The target is the hydrogenase maturation factor HypA, from the Terrabacteria group: MHEMGITQGILDASFEAAEAAGAKRIIDIRISVGELTEVVDFALQFAFEALTPGTLAEGATLTVNHVSARSHCNACGEDYEHDRFQMVCPRCDGFDVSLLQGRELQIDSIETEDDVEDDVPSPETAQE

The starting design is a 69-residue minibinder: QVGLLSFADLLEWFDFFLESYGEMRKRFSKREARRRFRRFVREFKEEAGELNADILREFRRRVERVLNQ

Folding the sequences together gives this model.
Amino acid sequence: MHEMGITQGILDASFEAAEAAGAKRIIDIRISVGELTEVVDFALQFAFEALTPGTLAEGATLTVNHVSARSHCNACGEDYEHDRFQMVCPRCDGFDVSLLQGRELQIDSIETEDDVEDDVPSPETAQE
Amino acid sequence: QVGLLSFADLLEWFDFFLESYGEMRKRFSKREARRRFRRFVREFKEEAGELNADILREFRRRVERVLNQ
């Protein structure tokens, strides 16, 4: 089962990005998951719950944007949605098709809780 | 969409359960981990549908055996 490994990879990349940005906490991770990946959403969510306590992402949400499979027929010009078994254009039965989307497995954005150190002045009244 | 699950699929899902349960038990009590995994079994049933009822019953039985240890 690969959802544990996928979730760990998403978390590792998110930790790297949050640390590079100087953030102390992750609030939300948004990802896109294409239908052709065959990734199961509720398994990702469970892996996320299992792996996040004690990390920068403790209490964070995982927001999954589901991406349908879409292709373009180069012969007849039609765009169409399909499943992973569709090998030809459904309009003209041509094989000359190009995948437009449906294989996504990527982090779209990470919402963090900002470090407000620069916006919260130190005790200025302590300085003469 | 209805997909027919094989016994091999059941074993893959059970491996996922064991791995996830191990991680949860590091951070949650037995009671809390059981509660979360009973929710997981319910969601799995909803996704897999009635055509997989026998395989899902076997999955639940195996999960409960571990949860009750």
């Amino acid at each position: 089962m690969h959802e544990m490994g996928i979730t760990q990879g998403i978390l590792d990349a998110s930790f790297e990005a949050a640390e590079a940005a100087g953030a102390k906490r992750i609030i939300d991770i948004r990802i896109s998951v294409g239908e052709l990946t065959e990734v199961v959403d509720f398994a990702l969510q469970f892996a996320f719950e299992a792996l996040t306590p004690g990390t920068l992402a403790e209490g964070a949400t995982l927001t999954v944007n589901h991406v349908s499979a879409r292709s373009h027929c180069n012969a007849c010009g039609e765009d169409y949605e399909h499943d992973r078994f569709q090998m030809v254009c459904p309009r003209c039965d041509g094989f000359d098709v190009s995948l437009l989307q449906g294989r996504e497995l990527q982090i779209d954005s990470i919402e963090t809780e900002d470090d407000v150190e620069d916006d919260v002045p130190s005790p200025e009244t302590a300085q003469e | 969409q209805v997909g027919l699950l094989s016994f091999a699929d059941l074993l893959e899902w059970f491996d996922f359960f064991l791995e996830s349960y191990g991680e949860m038990r590091k951070r949650f009590s037995k009671r809390e981990a059981r509660r979360r995994f009973r929710r997981f079994v319910r969601e799995f049933k909803e996704e897999a549908g009635e055509l997989n009822a026998d395989i899902l019953r076997e999955f639940r039985r195996r999960v409960e055996r571990v949860l009750n240890q």

The site on HypA is largely helical and hydrophobic. It includes M1, E3 and M4 at the N-terminus, the loop residue V40, a helical stretch bearing F42, A43, F46, A47, E49, A50 and L51, and P53 in the loop beyond. The binder meets it with two helices and their connecting loop. All structures and binding effects here come from computation, and experiments might show something different.

What happens with F to Y at position 28, where the binder's loop rests against the target's P53? Predicted binding is stronger, and the edit is kept. Y28 still touches P53 and adds a hydrogen bond to the backbone of the target's E49, while the binder's R27 picks up the target's L51. The added hydroxyl probably anchors the loop without sacrificing the ring's packing.

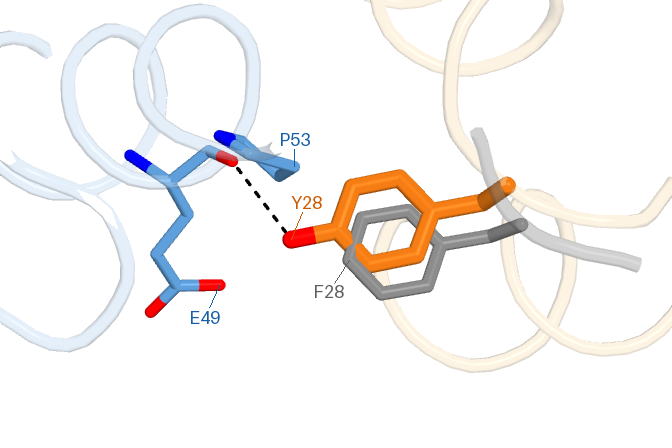
F to Y at position 28 beside the target's E49 and P53, with the old side chain gray, the new one orange and target residues blue. These views use one predicted model apiece and draw its polar contacts as dashes; only those that persist from model to model count as bonds in the text.

The binder's F44 and E47, in the second helix, both touch the target's F42. What comes of pairing F to W at position 44 with E to K at position 47? Predicted binding is weaker, so neither stays. Both new residues still reach F42, and the binder's F17 and F40 gain contacts. The contacts do not explain the decline, and neither edit can be singled out.

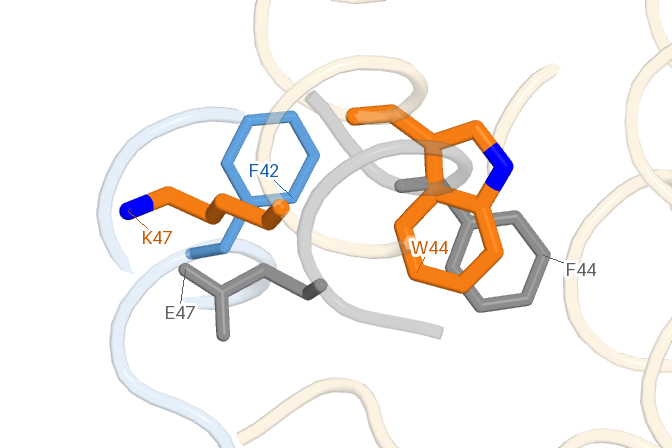
F to W at position 44 and E to K at position 47, with the target's F42.

In the binder's first helix, W13 covers the target's V40, F42 and A43, and S20 meets the target's F46. How does a variant with W to I at position 13 and S to A at position 20 fare? Its predicted binding is stronger, and both edits carry forward. I13 touches the target's M1 instead, as does the binder's E12, while A20 stays on F46 and the binder's F17 reaches the target's F42 and F46. Less bulk at 13 may let the helix settle, and alanine may suit an aromatic neighbor better than serine, but the effects cannot be separated.

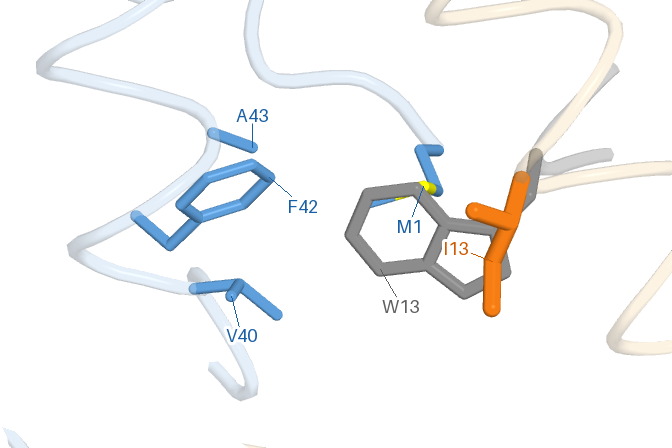
W to I at position 13, with the target's M1, V40, F42 and A43.

What about M to L at position 24, where methionine lies across the target's F46, E49 and A50? Predicted binding is much weaker, and methionine stays. Leucine keeps F46 and A50 but misses E49, and the binder's Y28 loses its hydrogen bond. A branched side chain apparently cannot follow the path of the longer, flexible methionine, although both are hydrophobic.

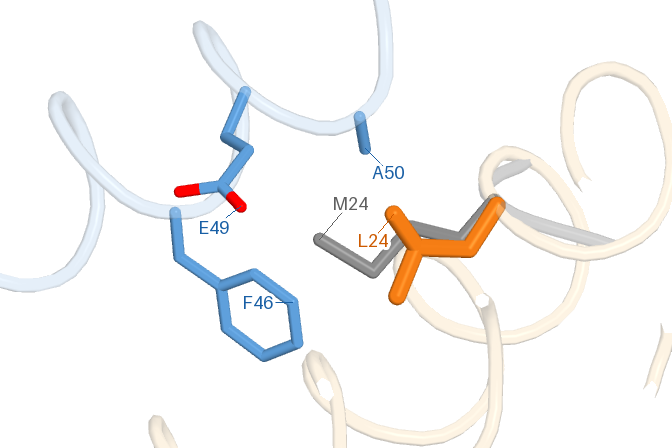
M to L at position 24, with the target's F46, E49 and A50.

The binder's E12 touches the target's M1 and hydrogen-bonds to its backbone. What does E to V at position 12 do? It leaves predicted binding about the same and is not adopted. Valine keeps the contact without the hydrogen bond, suggesting that the bond adds little or that nonpolar packing makes up for it.

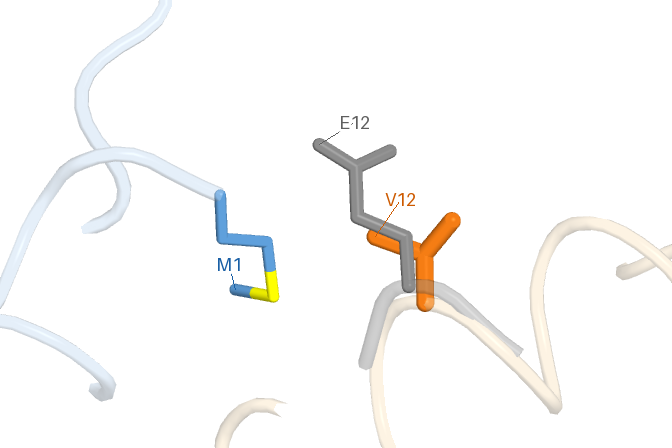
E to V at position 12, with the target's M1.

Next door, the binder's I13 also leans on the target's M1, so what follows from I to F at position 13? Much weaker predicted binding follows, and isoleucine remains. The ring touches the target's V40 in place of M1, and the binder's E12 loses its hold on M1 altogether. Like the earlier tryptophan, phenylalanine points toward V40, perhaps at the expense of the fit around the target's N-terminus.

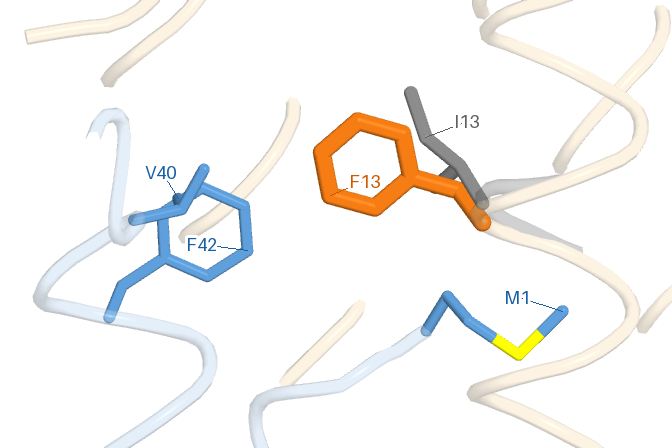
I to F at position 13, with the target's M1, V40 and F42.

The binder's E19 touches the target's M4, and its E23 touches the target's M4 and L51. How do E to V at position 19 and E to F at position 23 work together? Predicted binding becomes far weaker, and both glutamates stay. The variant cannot be placed reliably on the target, so its contacts are unknown. These positions may form a wet rim that suits charged side chains, though either edit alone could be responsible.

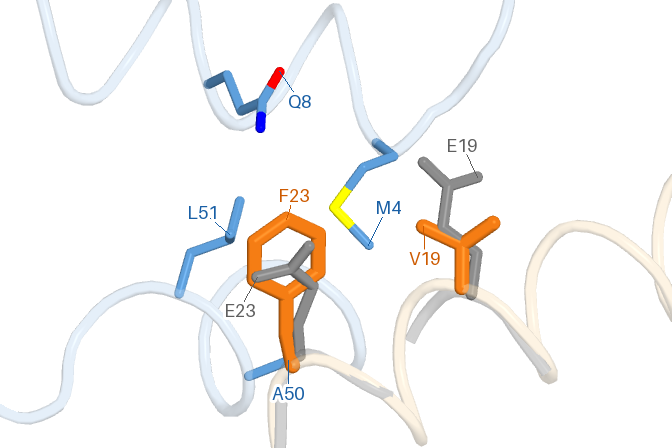
E to V at position 19 and E to F at position 23, with the target's M4, Q8, A50 and L51.

What if the isoleucine against the target's M1 undergoes the edit I to G at position 13? Predicted binding is far weaker, so the edit is dropped. No dependable binding arrangement emerges. Glycine offers no side chain for packing and tends to loosen helices, and either effect could matter here.

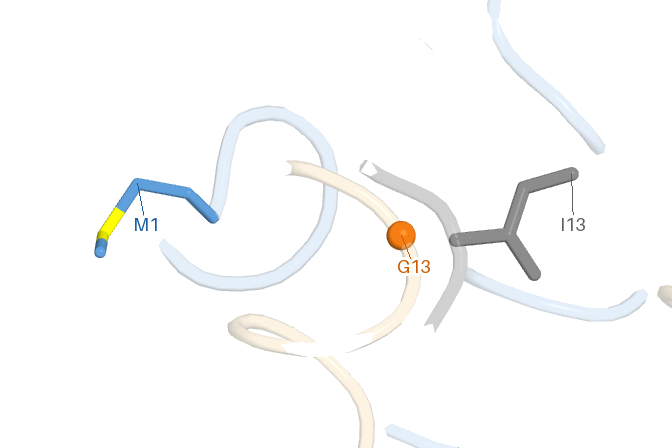
I to G at position 13, with the target's M1.

The binder's F16 sits among the target's M1, E3, M4, A43 and F46. How does this pocket respond to F to Y at position 16? The variant has much weaker predicted binding and is set aside. Its placement is uncertain, but an enclosed, mostly nonpolar pocket plausibly lacks room or a partner for the hydroxyl. The same addition at position 28 has a backbone partner within reach.

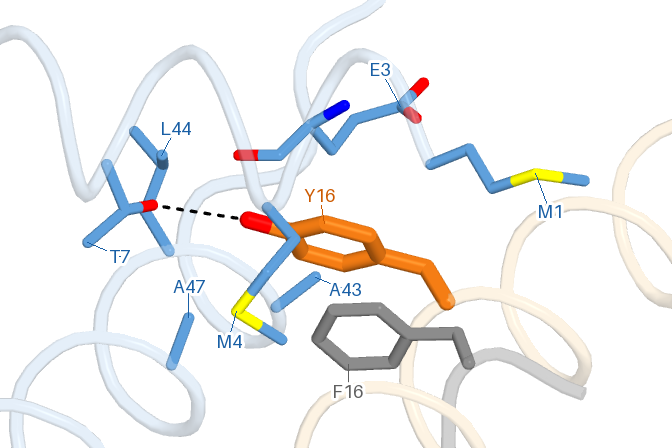
F to Y at position 16, with the target's M1, E3, M4, T7, A43, L44 and A47.

Does E to R at position 50 matter, given that this binder loop residue has no steady contact with the target? It does: predicted binding is far weaker, and glutamate is retained. The complex has no well-defined geometry, and contacts offer no explanation. Reversing the charge might disturb the binder's own structure.

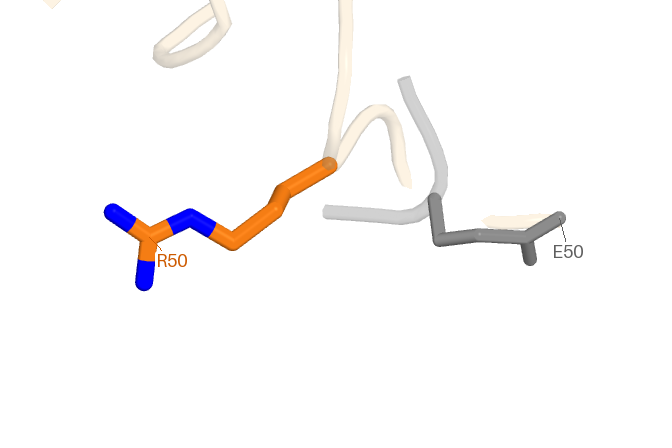
E to R at position 50, with the variant laid onto the earlier design's pose and no target residue near enough to draw.

At the end of the binder's first helix, R27 lies against the target's L51 and P53. Where does R to M at position 27 lead? It leads to much weaker predicted binding, so arginine stays. With no trustworthy pose to inspect, one can only suggest that methionine lacks something supplied by arginine's broad, polar tip.

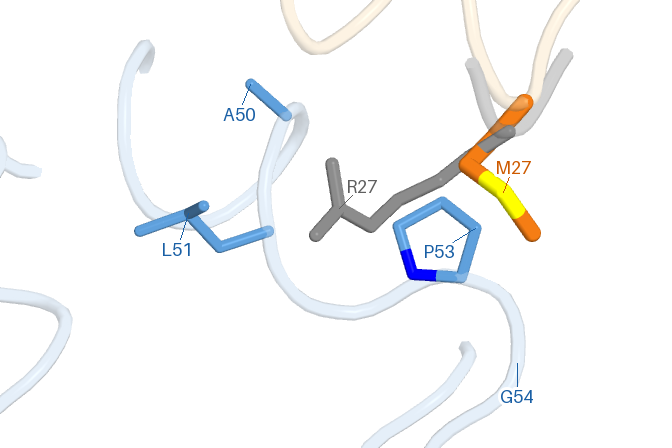
R to M at position 27, with the target's A50, L51, P53 and G54.

What is the effect of F to S at position 40, where the binder's second helix meets the target's F42, Q45, F46 and E49? Predicted binding is much weaker, and phenylalanine keeps its place. How the variant would sit is unclear. A small, polar serine probably leaves bare the aromatic surface that the ring covers.

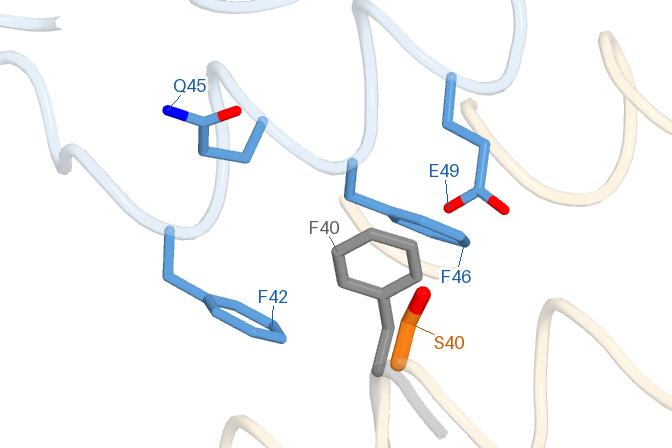
F to S at position 40, with the target's F42, Q45, F46 and E49.

The binder's E47 only grazes the target's F42 in the best design so far. What happens with E to W at position 47? Predicted binding is stronger, and tryptophan is carried forward. It lies against the target's V40 and F42, although the binder's R36 loses its packing against the target's E49. The large ring system likely covers a hydrophobic patch that glutamate leaves mostly unused.

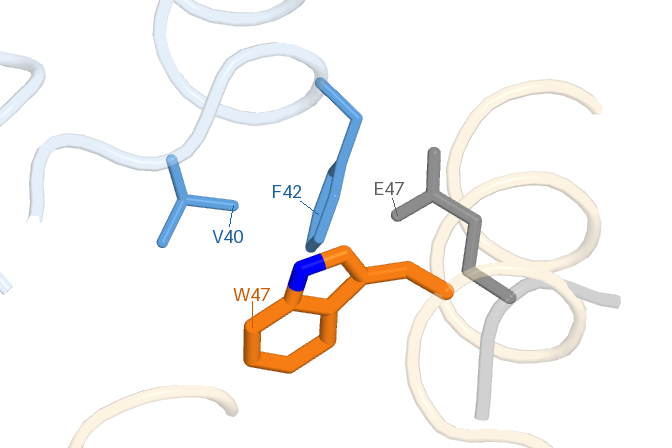
E to W at position 47, with the target's V40 and F42.

With that tryptophan spanning the target's V40 and F42, how does W to Y at position 47 compare? Predicted binding is far weaker, so tryptophan stays. Tyrosine touches V40 but loses F42, which suggests that reaching F42 matters more than simply being aromatic.

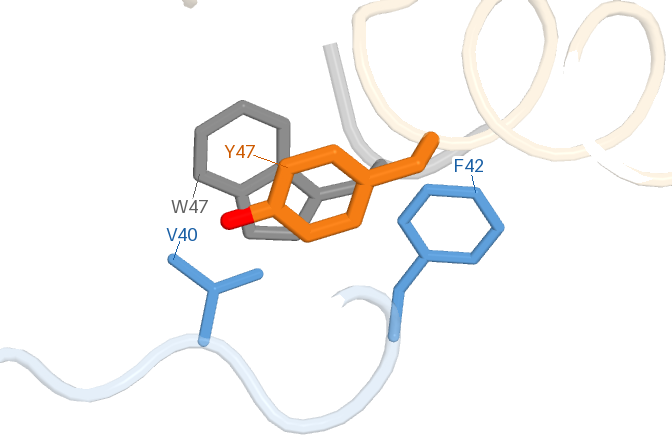
W to Y at position 47, with the target's V40 and F42.

And what of W to M at position 47, starting from the same contacts with the target's V40 and F42? Predicted binding is essentially unchanged, and the best design so far keeps tryptophan. Methionine holds F42 and gives up V40, while the binder's R36 and F40 gain packing against the target's E49 and F42, respectively. This fits the idea that hydrophobic contact with F42 is the more valuable part.

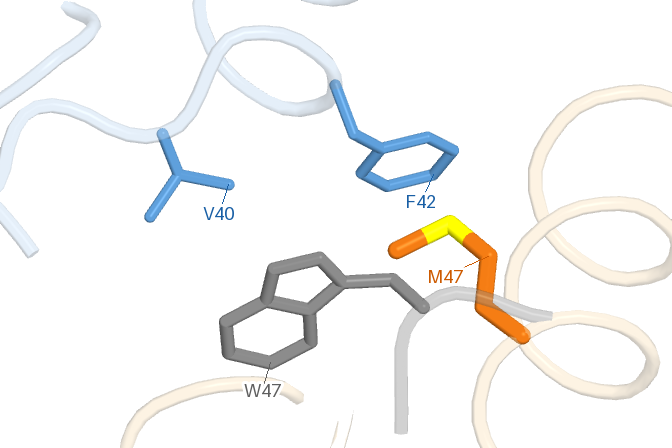
W to M at position 47, with the target's V40 and F42.

How does the design take R to I at position 27, replacing the arginine beside the target's L51 and P53? Predicted binding turns out much weaker, and the edit is discarded. No convincing pose is found. As with methionine here, hydrophobic character alone seems insufficient, and isoleucine also has a much shorter reach than arginine.

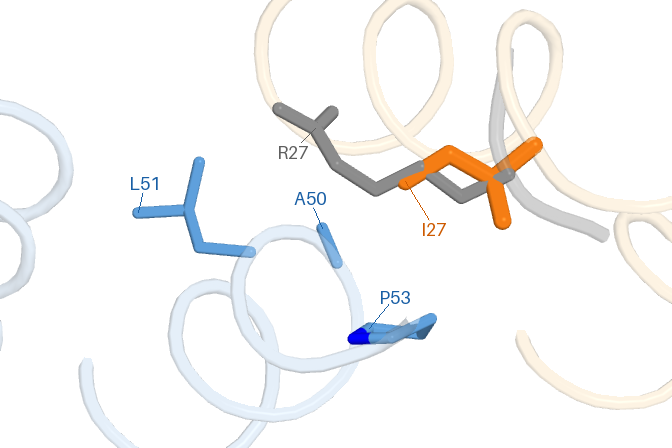
R to I at position 27, with the target's A50, L51 and P53.

In the second helix, the binder's F37 presses on the target's F46. What does F to G at position 37 bring? It brings stronger predicted binding, and this variant becomes the best design so far. Glycine hardly reaches F46. The binder's F40 shifts from the target's Q45 and E49 toward its F42 and A43, and the binder's F17 loses F42. Removing a bulky ring may let F40 settle onto more hydrophobic ground, outweighing glycine's usual cost in a helix.

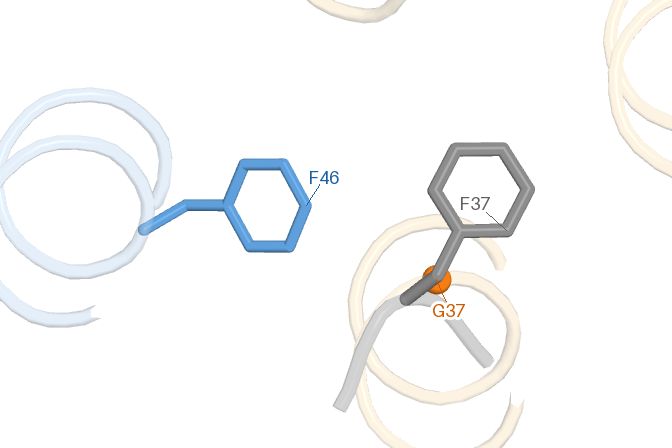
F to G at position 37, with the target's F46.

The binder's Y28 touches the target's E49 and P53 and bonds to the E49 backbone, while its W47 covers the target's V40 and F42. What results from Y to F at position 28 together with W to F at position 47? Predicted binding is weaker, and neither edit is kept. F47 retains both partners, but F28 keeps only P53. The lost hydrogen bond is a likely cause, given the earlier single edit at 28, though the smaller ring at 47 may contribute.

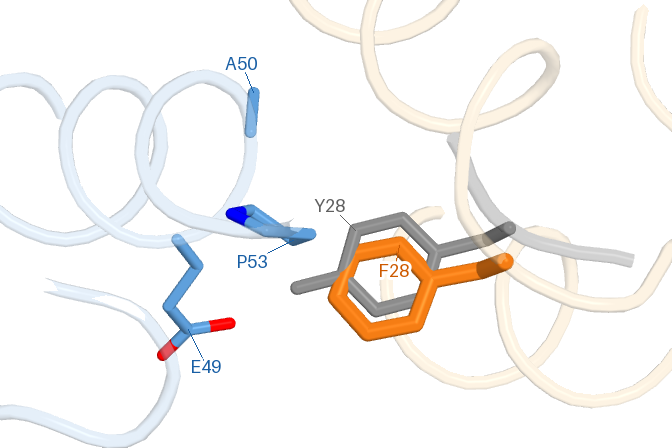
Y to F at position 28, with the target's E49, A50 and P53.

The binder's R27 now touches just the target's P53, so what does R to W at position 27 change? Predicted binding stays about level, and arginine is retained. Tryptophan contacts the target's P53 and G54, the binder's E23 moves from the target's L51 to its A50, and the binder's Y28 loses its packing against the target's E49. Arginine and tryptophan both carry a flat, nitrogen-bearing group, which may be what methionine and isoleucine lack.

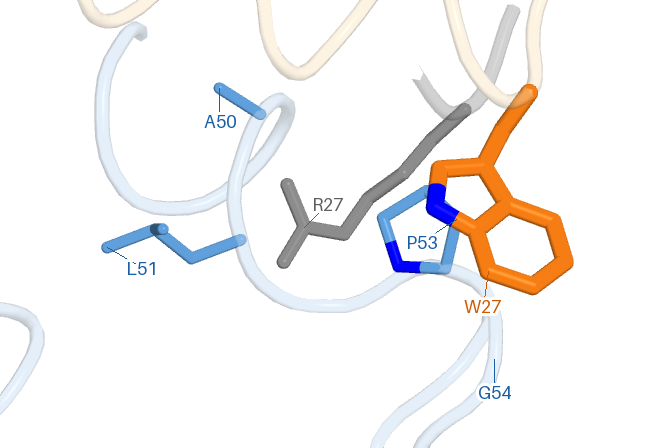
R to W at position 27, with the target's A50, L51, P53 and G54.

The best design overall has this sequence: QVGLLSFADLLEIFDFFLEAYGEMRKRYSKREARRRGRRFVREFKEWAGELNADILREFRRRVERVLNQ

It combines W to I at position 13, S to A at position 20, F to Y at position 28, F to G at position 37 and E to W at position 47. Its predicted binding is far stronger than that of the starting design, and its interface is modelled with confidence.

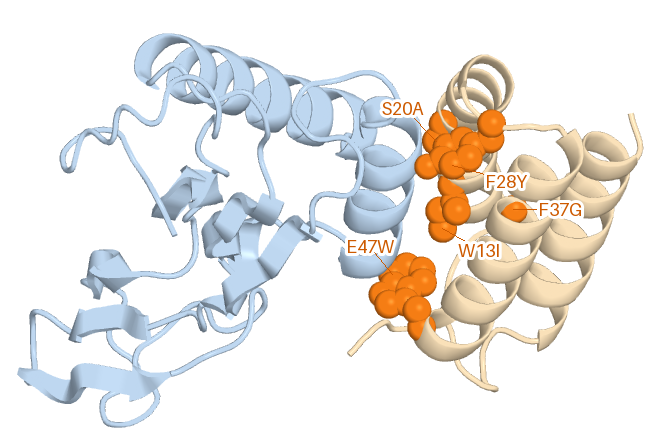
The whole final complex, with the target pale blue, the binder pale orange and side chains that differ from the start as orange spheres.

Against HypA, the predictions favor a closely fitted hydrophobic center. The binder's F16 fills the pocket between the target's N-terminus and its A43, F46 and A47, and the binder's F40 covers the target's F42, A43 and F46. Around these, they favor isoleucine at 13 against the target's M1, flexible methionine at 24, and small residues facing the target's F46: glycine at 37 and alanine at 20, the latter tested only in a pair. Position 47 does best with a hydrophobic side chain that reaches the target's F42, either tryptophan or methionine.

At the edge, they favor tyrosine at 28 for its hydrogen bond to the target's E49 backbone, and arginine or tryptophan at 27 beside the target's P53. The binder's R36 and R39 form salt bridges with that same E49, though no variant tests them. The predictions argue against a hydroxyl on the ring at 16, phenylalanine or glycine at 13, leucine at 24, methionine or isoleucine at 27, serine at 40, tyrosine at 47, arginine at 50, and replacing the glutamates at 19 and 23 together with hydrophobic residues.